The site on DNA polymerase III subunit epsilon from Flavobacteriales posed a problem of mixed chemistry. Aromatic and aliphatic side chains lay among acids, lysines and histidines, so a binder had to cover nonpolar surface without stranding polar groups away from water. A 64-residue minibinder was varied against this site one substitution per round, and each variant was compared with the template, the best design up to that point. None of these binders was made or assayed, and all structures and binding effects are computed predictions.

Target sequence: MDFCAIDFETATHEKNSACEMGICVVQDSKIVETRTWLIKPPSFPYFSRFNIDVHGIKPEDVKDAPTFDEIWYEAEEMMYGSLMIAHNASFDAGVLRGCFDHYGMFTPKLNYLCSIQLAKKSWNYLPKYGLKHLAEHHQISLNHHRAGDDAEACAKIALLAFEKLIITQNEEIHGSFLNKYIKKL

Starting binder and first template: SLLNDAQILEILKRIASAFLAASDPGEKRDLRAITEFWLEKFAPDRLPDNPVIQYVRRKLEENQ

A model of the two together, with the target as the first chain:
């Protein structure tokens, strides 16, 4: 399996307000690179208190950070057009679209898949599918502090889900279920 | 950031309560957008069948 797991934190409720991005690159079912960027959002210096309560990133943390358009080409190079996986991926896809729109950027051809949907297909008996709960269920160590760590946890959960679905349903999972859940950016 | 379920639900309750209580049309519109953002962020699939999530979603529908 080749894919990139991504994670965003946002400064406000606006989709263009990315203030942190994490990427975890998976090649041949192995994690080969993990990276985090702090990002100066368009709202700077304004951050919503609700958002700060969630992730702890404050205006002072990003005052000298690059903007999304300044970091995107490096992130895109790491992805090489591979499948994007995120935990609640429609949210992260929305953040990407919001950022591309805000900065007048060309939208790349990317497919994306939600790791929550993978997890629900793999372990349909769980009461909860939050990233923390899935990591705890699978005994994955979490650092809990940076988007790169969350992206890496997402990648590990996705790898376990792919392995489980192949074992449980054989070749059928690659044909019917993935095509149903893969979306275009 | 990895908040536990209780922390997530508390944030969502506070935002939704502020939305329902707001009488100023501009404030209510802004709080609606904030409530919708956090409802989307936390996704019903992360907390399936949670009564707080179901309540907040229902109240957004009722207060269009």
């Amino acid at each position: 399996m080749d894919f990139c797991a991504i994670d965003f934190e946002t400064a406000t409720h606006e989709k263009n307000s990315a203030c942190e991005m994490g990427i975890c690159v998976v090649q041949d079912s192995k994690i080969v690179e993990t990276r985090t960027w702090l990002i100066k959002p368009p709202s700077f210096p304004y951050f919503s208190r609700f958002n700060i309560d969630v992730h702890g990133i404050k205006p002072e943390d990003v005052k000298d950070a690059p903007t999304f358009d300044e970091i995107w080409y490096e992130a895109e190079e790491m992805m090489y057009g591979s499948l994007m996986i995120a935990h609640n991926a429609s949210f992260d896809a929305g953040v990407l679209r919001g950022c591309f729109d805000h900065y007048g950027m060309f939208t790349p051809k990317l497919n994306y898949l939600c790791s929550i949907q993978l997890a629900k297909k793999s372990w349909n008996y769980l009461p909860k599918y939050g990233l923390k709960h899935l990591a705890e269920h699978h005994q994955i160590s979490l650092n809990h502090h940076r988007a790169g760590d969350d992206a890496e946890a997402c990648a590990k959960i996705a790898l376990l889900a792919f392995e489980k679905l192949i074992i449980t349903q054989n070749e059928e999972i690659h044909g019917s279920f993935l095509n149903k859940y893969i979306k275009k950016l | 950031s990895l908040l536990n379920d209780a922390q997530i639900l508390e944030i969502l309750k506070r935002i939704a309560s502020a939305f329902l209580a707001a009488s100023d049309p501009g404030e209510k519109r802004d709080l609606r957008a904030i409530t919708e953002f956090w409802l989307e962020k936390f996704a019903p699939d992360r907390l399936p069948d949670n009564p707080v999530i179901q309540y907040v979603r229902r109240k957004l529908e009722e207060n269009q």

## Round 1: W38L

W38L, in the binder's second helix, was predicted to bind far more weakly than the template and was dropped. The tryptophan had rested against target F50, N51 and V54, whereas the leucine variant could not be placed reliably. Leucine is hydrophobic too, so the likely deficit was the broad, flat surface of a ring.

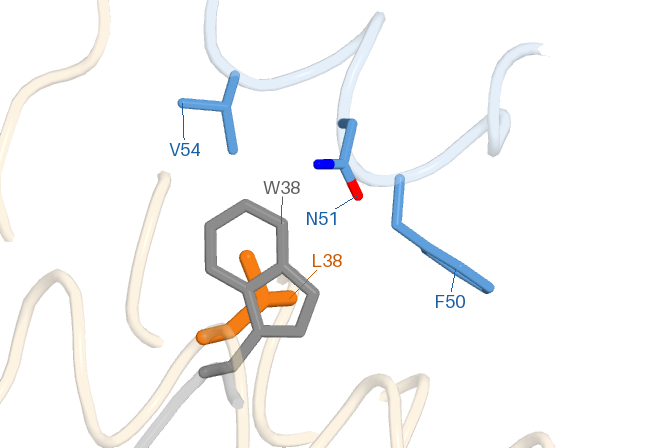
W38L beside target F50, N51 and V54, with the old side chain in gray, the new one in orange and target residues in blue. Dashes in these pictures mark polar contacts in a single prediction; a bond that most other predictions lack is treated as absent in the text.

## Round 2: E40Y

E40Y, on the same helix, gave a poorer predicted binder and was not kept. The glutamate had formed a salt bridge with target K15, made a backbone hydrogen bond to N88 and leaned on F91. Tyrosine cannot supply that negative charge, a plausible cause of the loss, although the variant's binding geometry was uncertain.

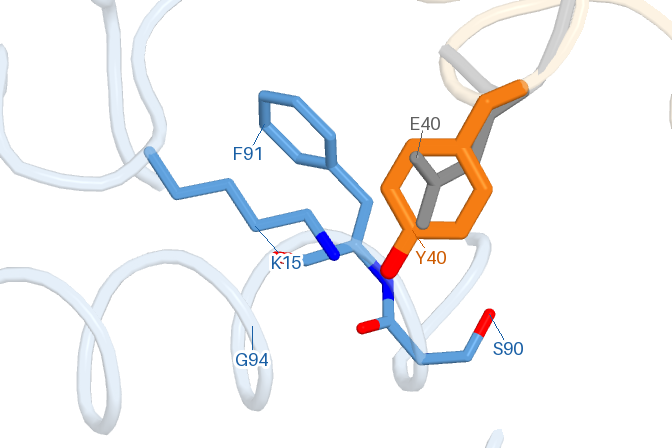
E40Y with target K15, S90, F91 and G94.

## Round 3: P48I

P48I scored about level with the template, which stayed in place. The proline, in the loop after the second helix, had only grazed target P127 and K128, and isoleucine made no lasting contact. There was apparently little to lose at this position.

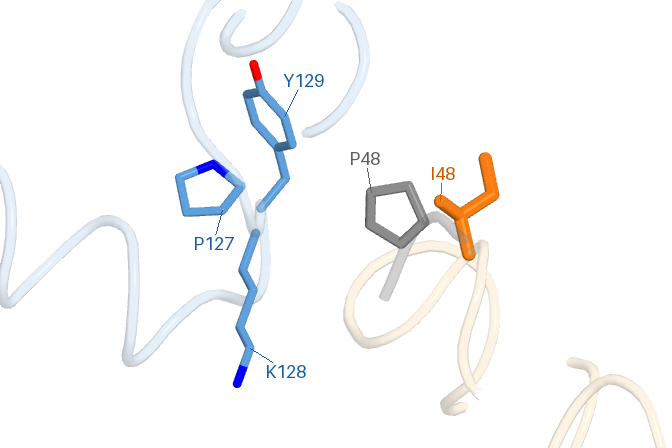
P48I near target P127, K128 and Y129.

## Round 4: F37S

The predicted effect of F37S was negative, so phenylalanine stayed. From the second helix, its ring had lain against target H13, K15 and F91, which offer two rings and the hydrocarbon stretch of a lysine. Serine was probably too small and polar to cover them, though the variant gave no dependable model of the complex.

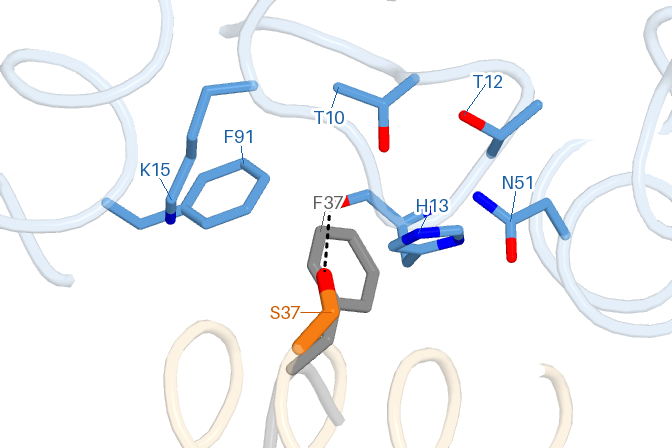
F37S among target T10, H13, K15 and F91.

## Round 5: S1T

S1T, at the binder's N-terminus, left predicted binding essentially unchanged and was not adopted. Threonine preserved the backbone hydrogen bonds to target E9 and D150 and added contact with V54 and H55. Its extra methyl group brought no evident benefit.

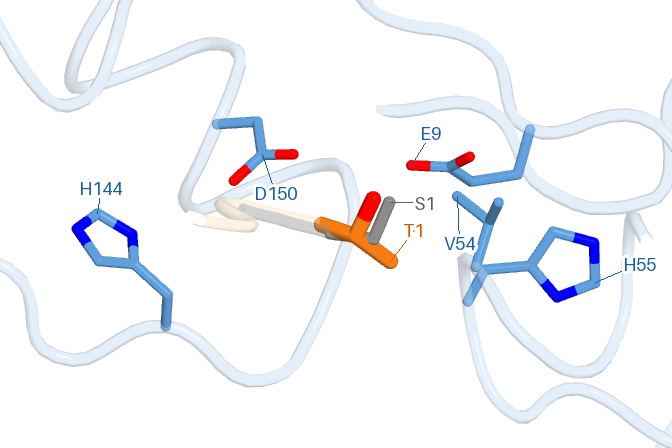
S1T with target E9, V54, H55 and D150.

## Round 6: L2A

L2A was neither a better nor a poorer predicted binder, and the template kept leucine. That side chain, in the N-terminal loop, had touched target H144, while alanine met L142 instead. Tolerance of so much trimming suggested that the H144 contact contributed little.

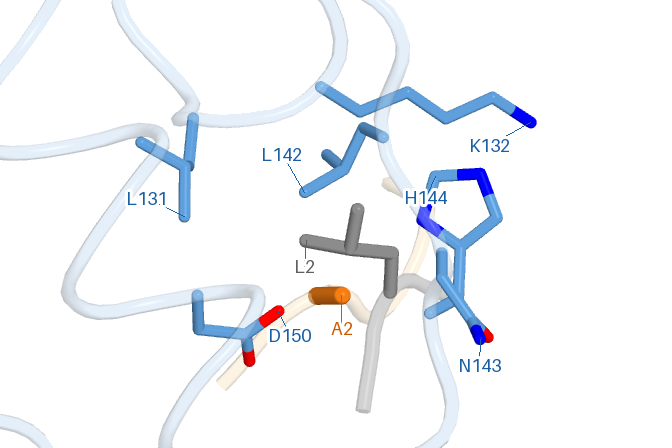
L2A near target K132, L142 and H144.

## Round 7: F37H

F37H scored below the template and was set aside. Phenylalanine had fitted against target H13, K15 and F91, but no trustworthy placement emerged with histidine. Since a polar ring and the small, polar serine both fell short, this position appeared to need hydrophobic bulk, with aromaticity alone being insufficient.

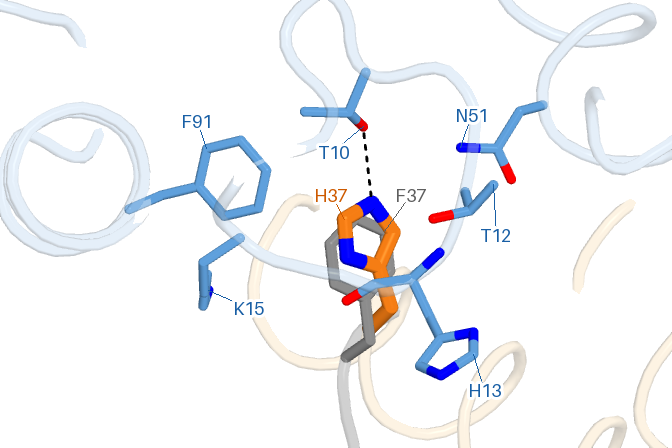
F37H among target T10, H13, K15 and F91.

## Round 8: S1F

S1F had a neutral predicted effect and was not carried forward. Serine's backbone hydrogen bonds to target E9 and D150 became bonds to H145 and D150, and the new residue lay against E9 and V54. Elsewhere, binder R14 gained contact with target F50, and binder L2 left target H144. These shifts may have offset one another, or may each have mattered little.

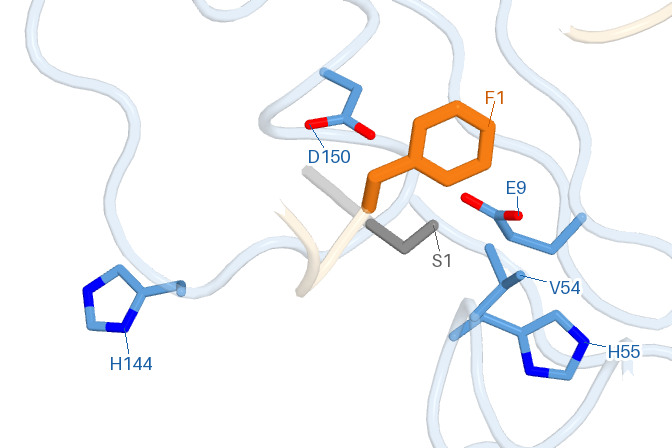
S1F with target E9, V54, H144 and D150.

## Round 9: L2V

L2V was predicted to bind about as tightly as the template, which was retained. The shorter, branched valine kept leucine's contact with target H144 and also reached K132. As with alanine, a different set of neighbours seemed to be of little consequence.

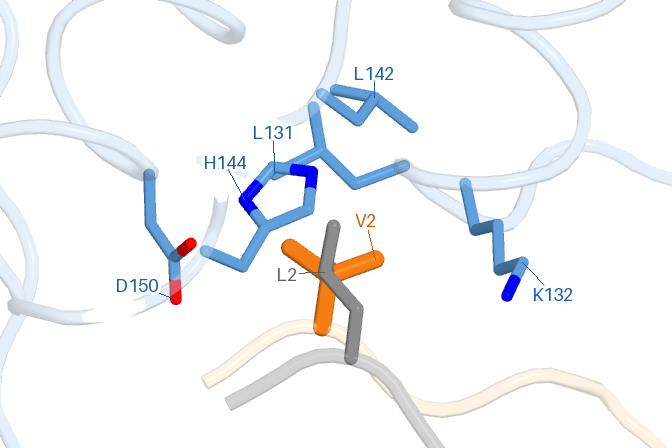
L2V near target K132 and H144.

## Round 10: L47I

L47I made no clear difference to predicted binding, so leucine remained. In the loop following the second helix, it had rested on target K128, whereas its isomer found no consistent partner. That contact with a flexible lysine was probably worth little.

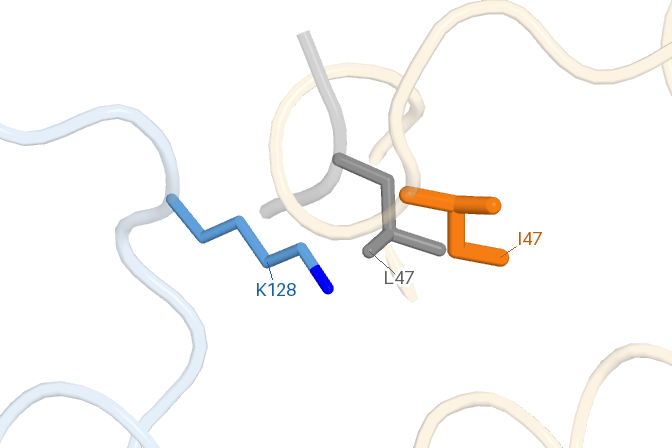
L47I beside target K128.

## Round 11: S1Y

S1Y scored alongside the template and did not replace it. Tyrosine kept the backbone hydrogen bond to target E9, lost the one to D150 and added packing against V54. A chain end has room to move, which may explain why it accepted large rings without profiting from them.

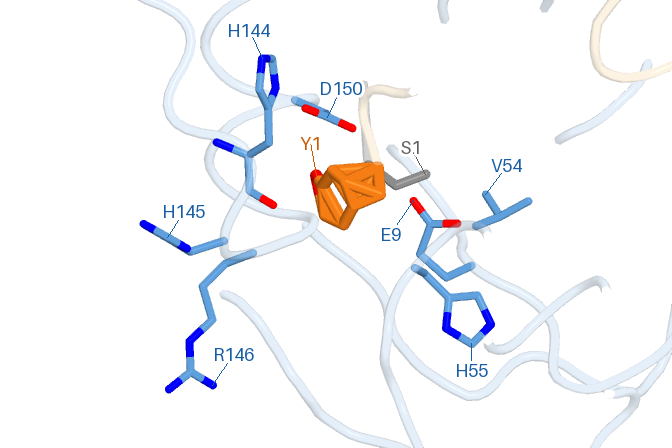
S1Y with target E9, V54, H55 and D150.

## Round 12: L2G

With L2G, predicted binding again held steady, and the template was unchanged. Leucine's contact with target H144 disappeared, and glycine merely brushed K132. Together with alanine and valine, this argued that the side chain at binder position 2 was dispensable in this template.

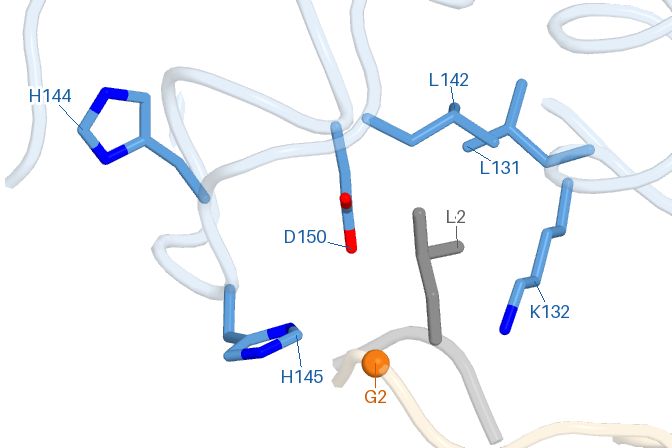
L2G near target K132, L142 and H144.

## Round 13: W38F

W38F was predicted to bind more tightly and became the template. Phenylalanine met the same target residues as tryptophan, F50, N51 and V54, so the contacts alone did not explain the gain. Given the large loss with leucine, a reasonable inference was that this patch favored an aromatic face and accommodated a compact phenyl ring better than the bulkier indole.

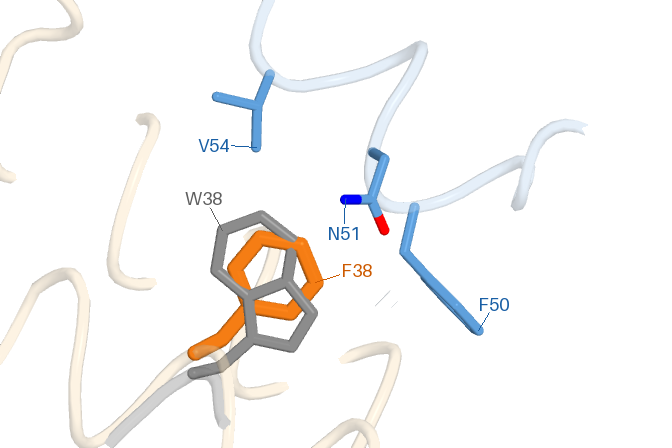
W38F beside target F50, N51 and V54.

## Round 14: R46F

R46F scored far above the W38F template and was carried forward with that substitution. In this background, both arginine and phenylalanine made only glancing contact with target K128 from the loop after the second helix, so direct contacts did not account for the result.

The differences lay elsewhere. Binder D45 gained contact with target G130, and binder L47 with target P127 and Y129. Meanwhile, binder S1 lost contact with target H55, and binder L2 with target L131 and K132. Phenylalanine may have helped its neighbours settle against the target loop, and removing a positive charge near target K128 may also have helped.

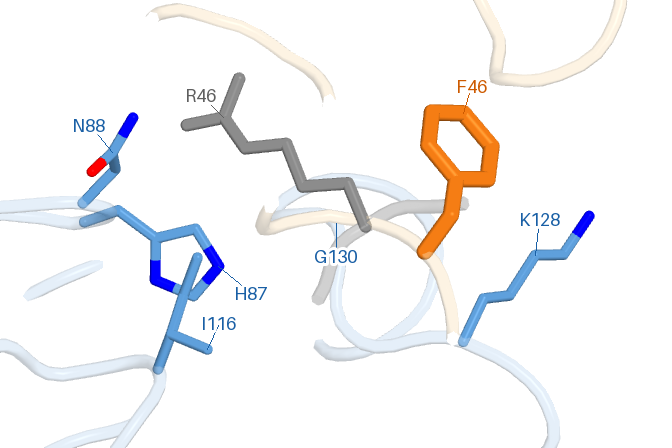
R46F with target H87, N88, I116, K128 and G130.

## Round 15: I11F

I11F, in the first helix, produced a better predicted binder and joined W38F and R46F in the template. Isoleucine had sat against target D53, whereas phenylalanine reached F50 and V54. Binder L2 also gained contact with target V54. The benefit plausibly came from exchanging a charged neighbour for nonpolar ones, on the same patch that binder F38 covered from the other helix.

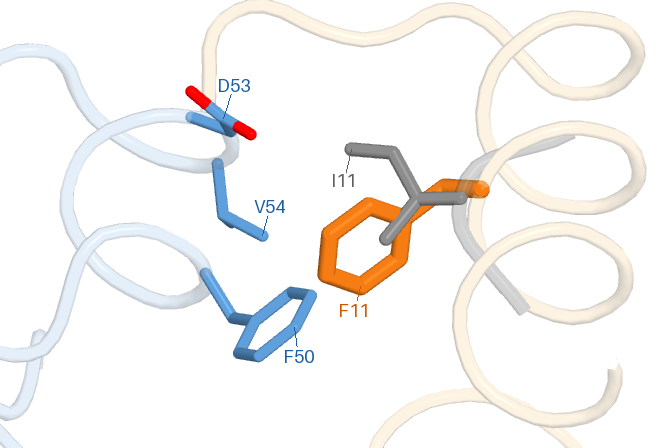
I11F beside target F50, D53 and V54.

## Round 16: I15V

The predicted effect of I15V was negligible, and isoleucine was kept. Both residues contacted target F50 from the first helix. Valine is one carbon smaller but similarly branched and nonpolar, which apparently sufficed.

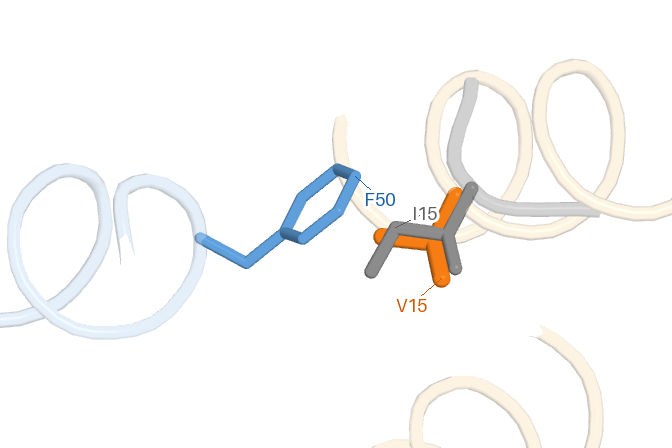
I15V beside target F50.

## Round 17: S1A

S1A scored on a par with the template and was not taken up. Serine in this template made backbone hydrogen bonds to target E9 and K132. Alanine made them to E9, H145 and D150, including a bond between its main chain and that of H145. The serine hydroxyl thus seemed unnecessary, consistent with the other substitutions here.

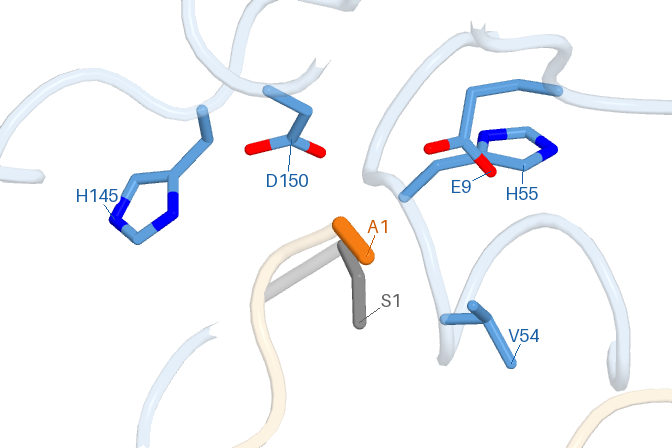
S1A with target E9, H145 and D150.

## Round 18: R14P

R14P was a far poorer predicted binder, and the template stood. Arginine had formed a salt bridge from the first helix to target D53, while proline held no stable contact. The binder also lost the hydrogen bond from its S1 to target E9, and the packing of its D5 and L31 against target K128 and F50, respectively.

New contacts did not compensate: binder K41 paired with target E9, and binder P44 touched target I116 and made a main-chain hydrogen bond with G130. Proline lacks the amide hydrogen that a helix relies on, so these scattered changes may have reflected a distorted helix. That cost could not be separated from the loss of the salt bridge.

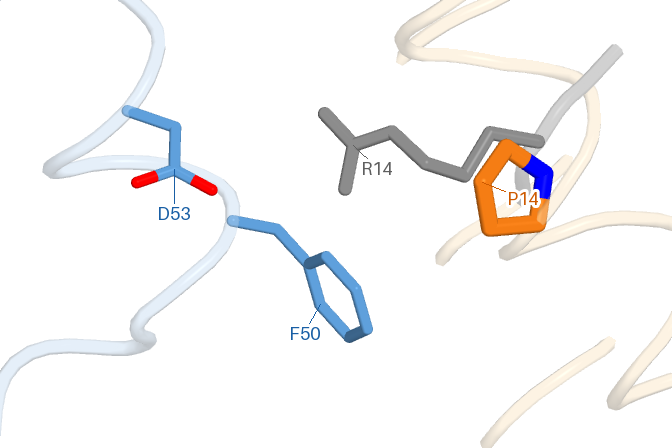
R14P near target F50 and D53.

## The best design

The best design combined W38F, R46F and I11F. It was predicted to bind far more tightly than the starting binder, and its interface was modelled with confidence.

Final sequence: SLLNDAQILEFLKRIASAFLAASDPGEKRDLRAITEFFLEKFAPDFLPDNPVIQYVRRKLEENQ

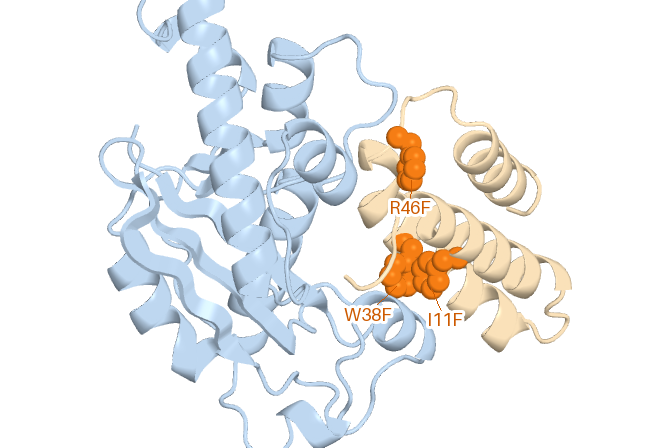
The whole final complex, with the target in pale blue, the binder in pale orange and the side chains that differ from the start as orange spheres.

## What the predictions favored

The predictions favored aromatic cover for target F50 and V54, supplied from both binder helices. Phenylalanine outscored tryptophan at position 38 and isoleucine at 11, while either isoleucine or valine served at 15. A second patch, around target H13, K15 and F91, preferred binder F37 to the polar replacements tried and binder E40 to tyrosine. Binder R14 offered a helix-compatible positive charge opposite target D53, although proline was its only comparison.

At binder position 46, phenylalanine was strongly favored over arginine, possibly through the contacts of binder D45 and L47 with the target loop from P127 to G130. Binder positions 1 and 2 tolerated every substitution tried without gain. So did 47 and 48, but those two and position 2 were varied only in the starting design, and the contacts of 2 and 47 later changed.

The changes to avoid, by these predictions, were leucine in place of the ring at binder position 38, a polar residue at 37, tyrosine in place of the acid at 40, and proline at 14. The favored binder presented phenylalanines at 11, 37, 38 and 46 and kept complementary charges opposite target K15 and D53.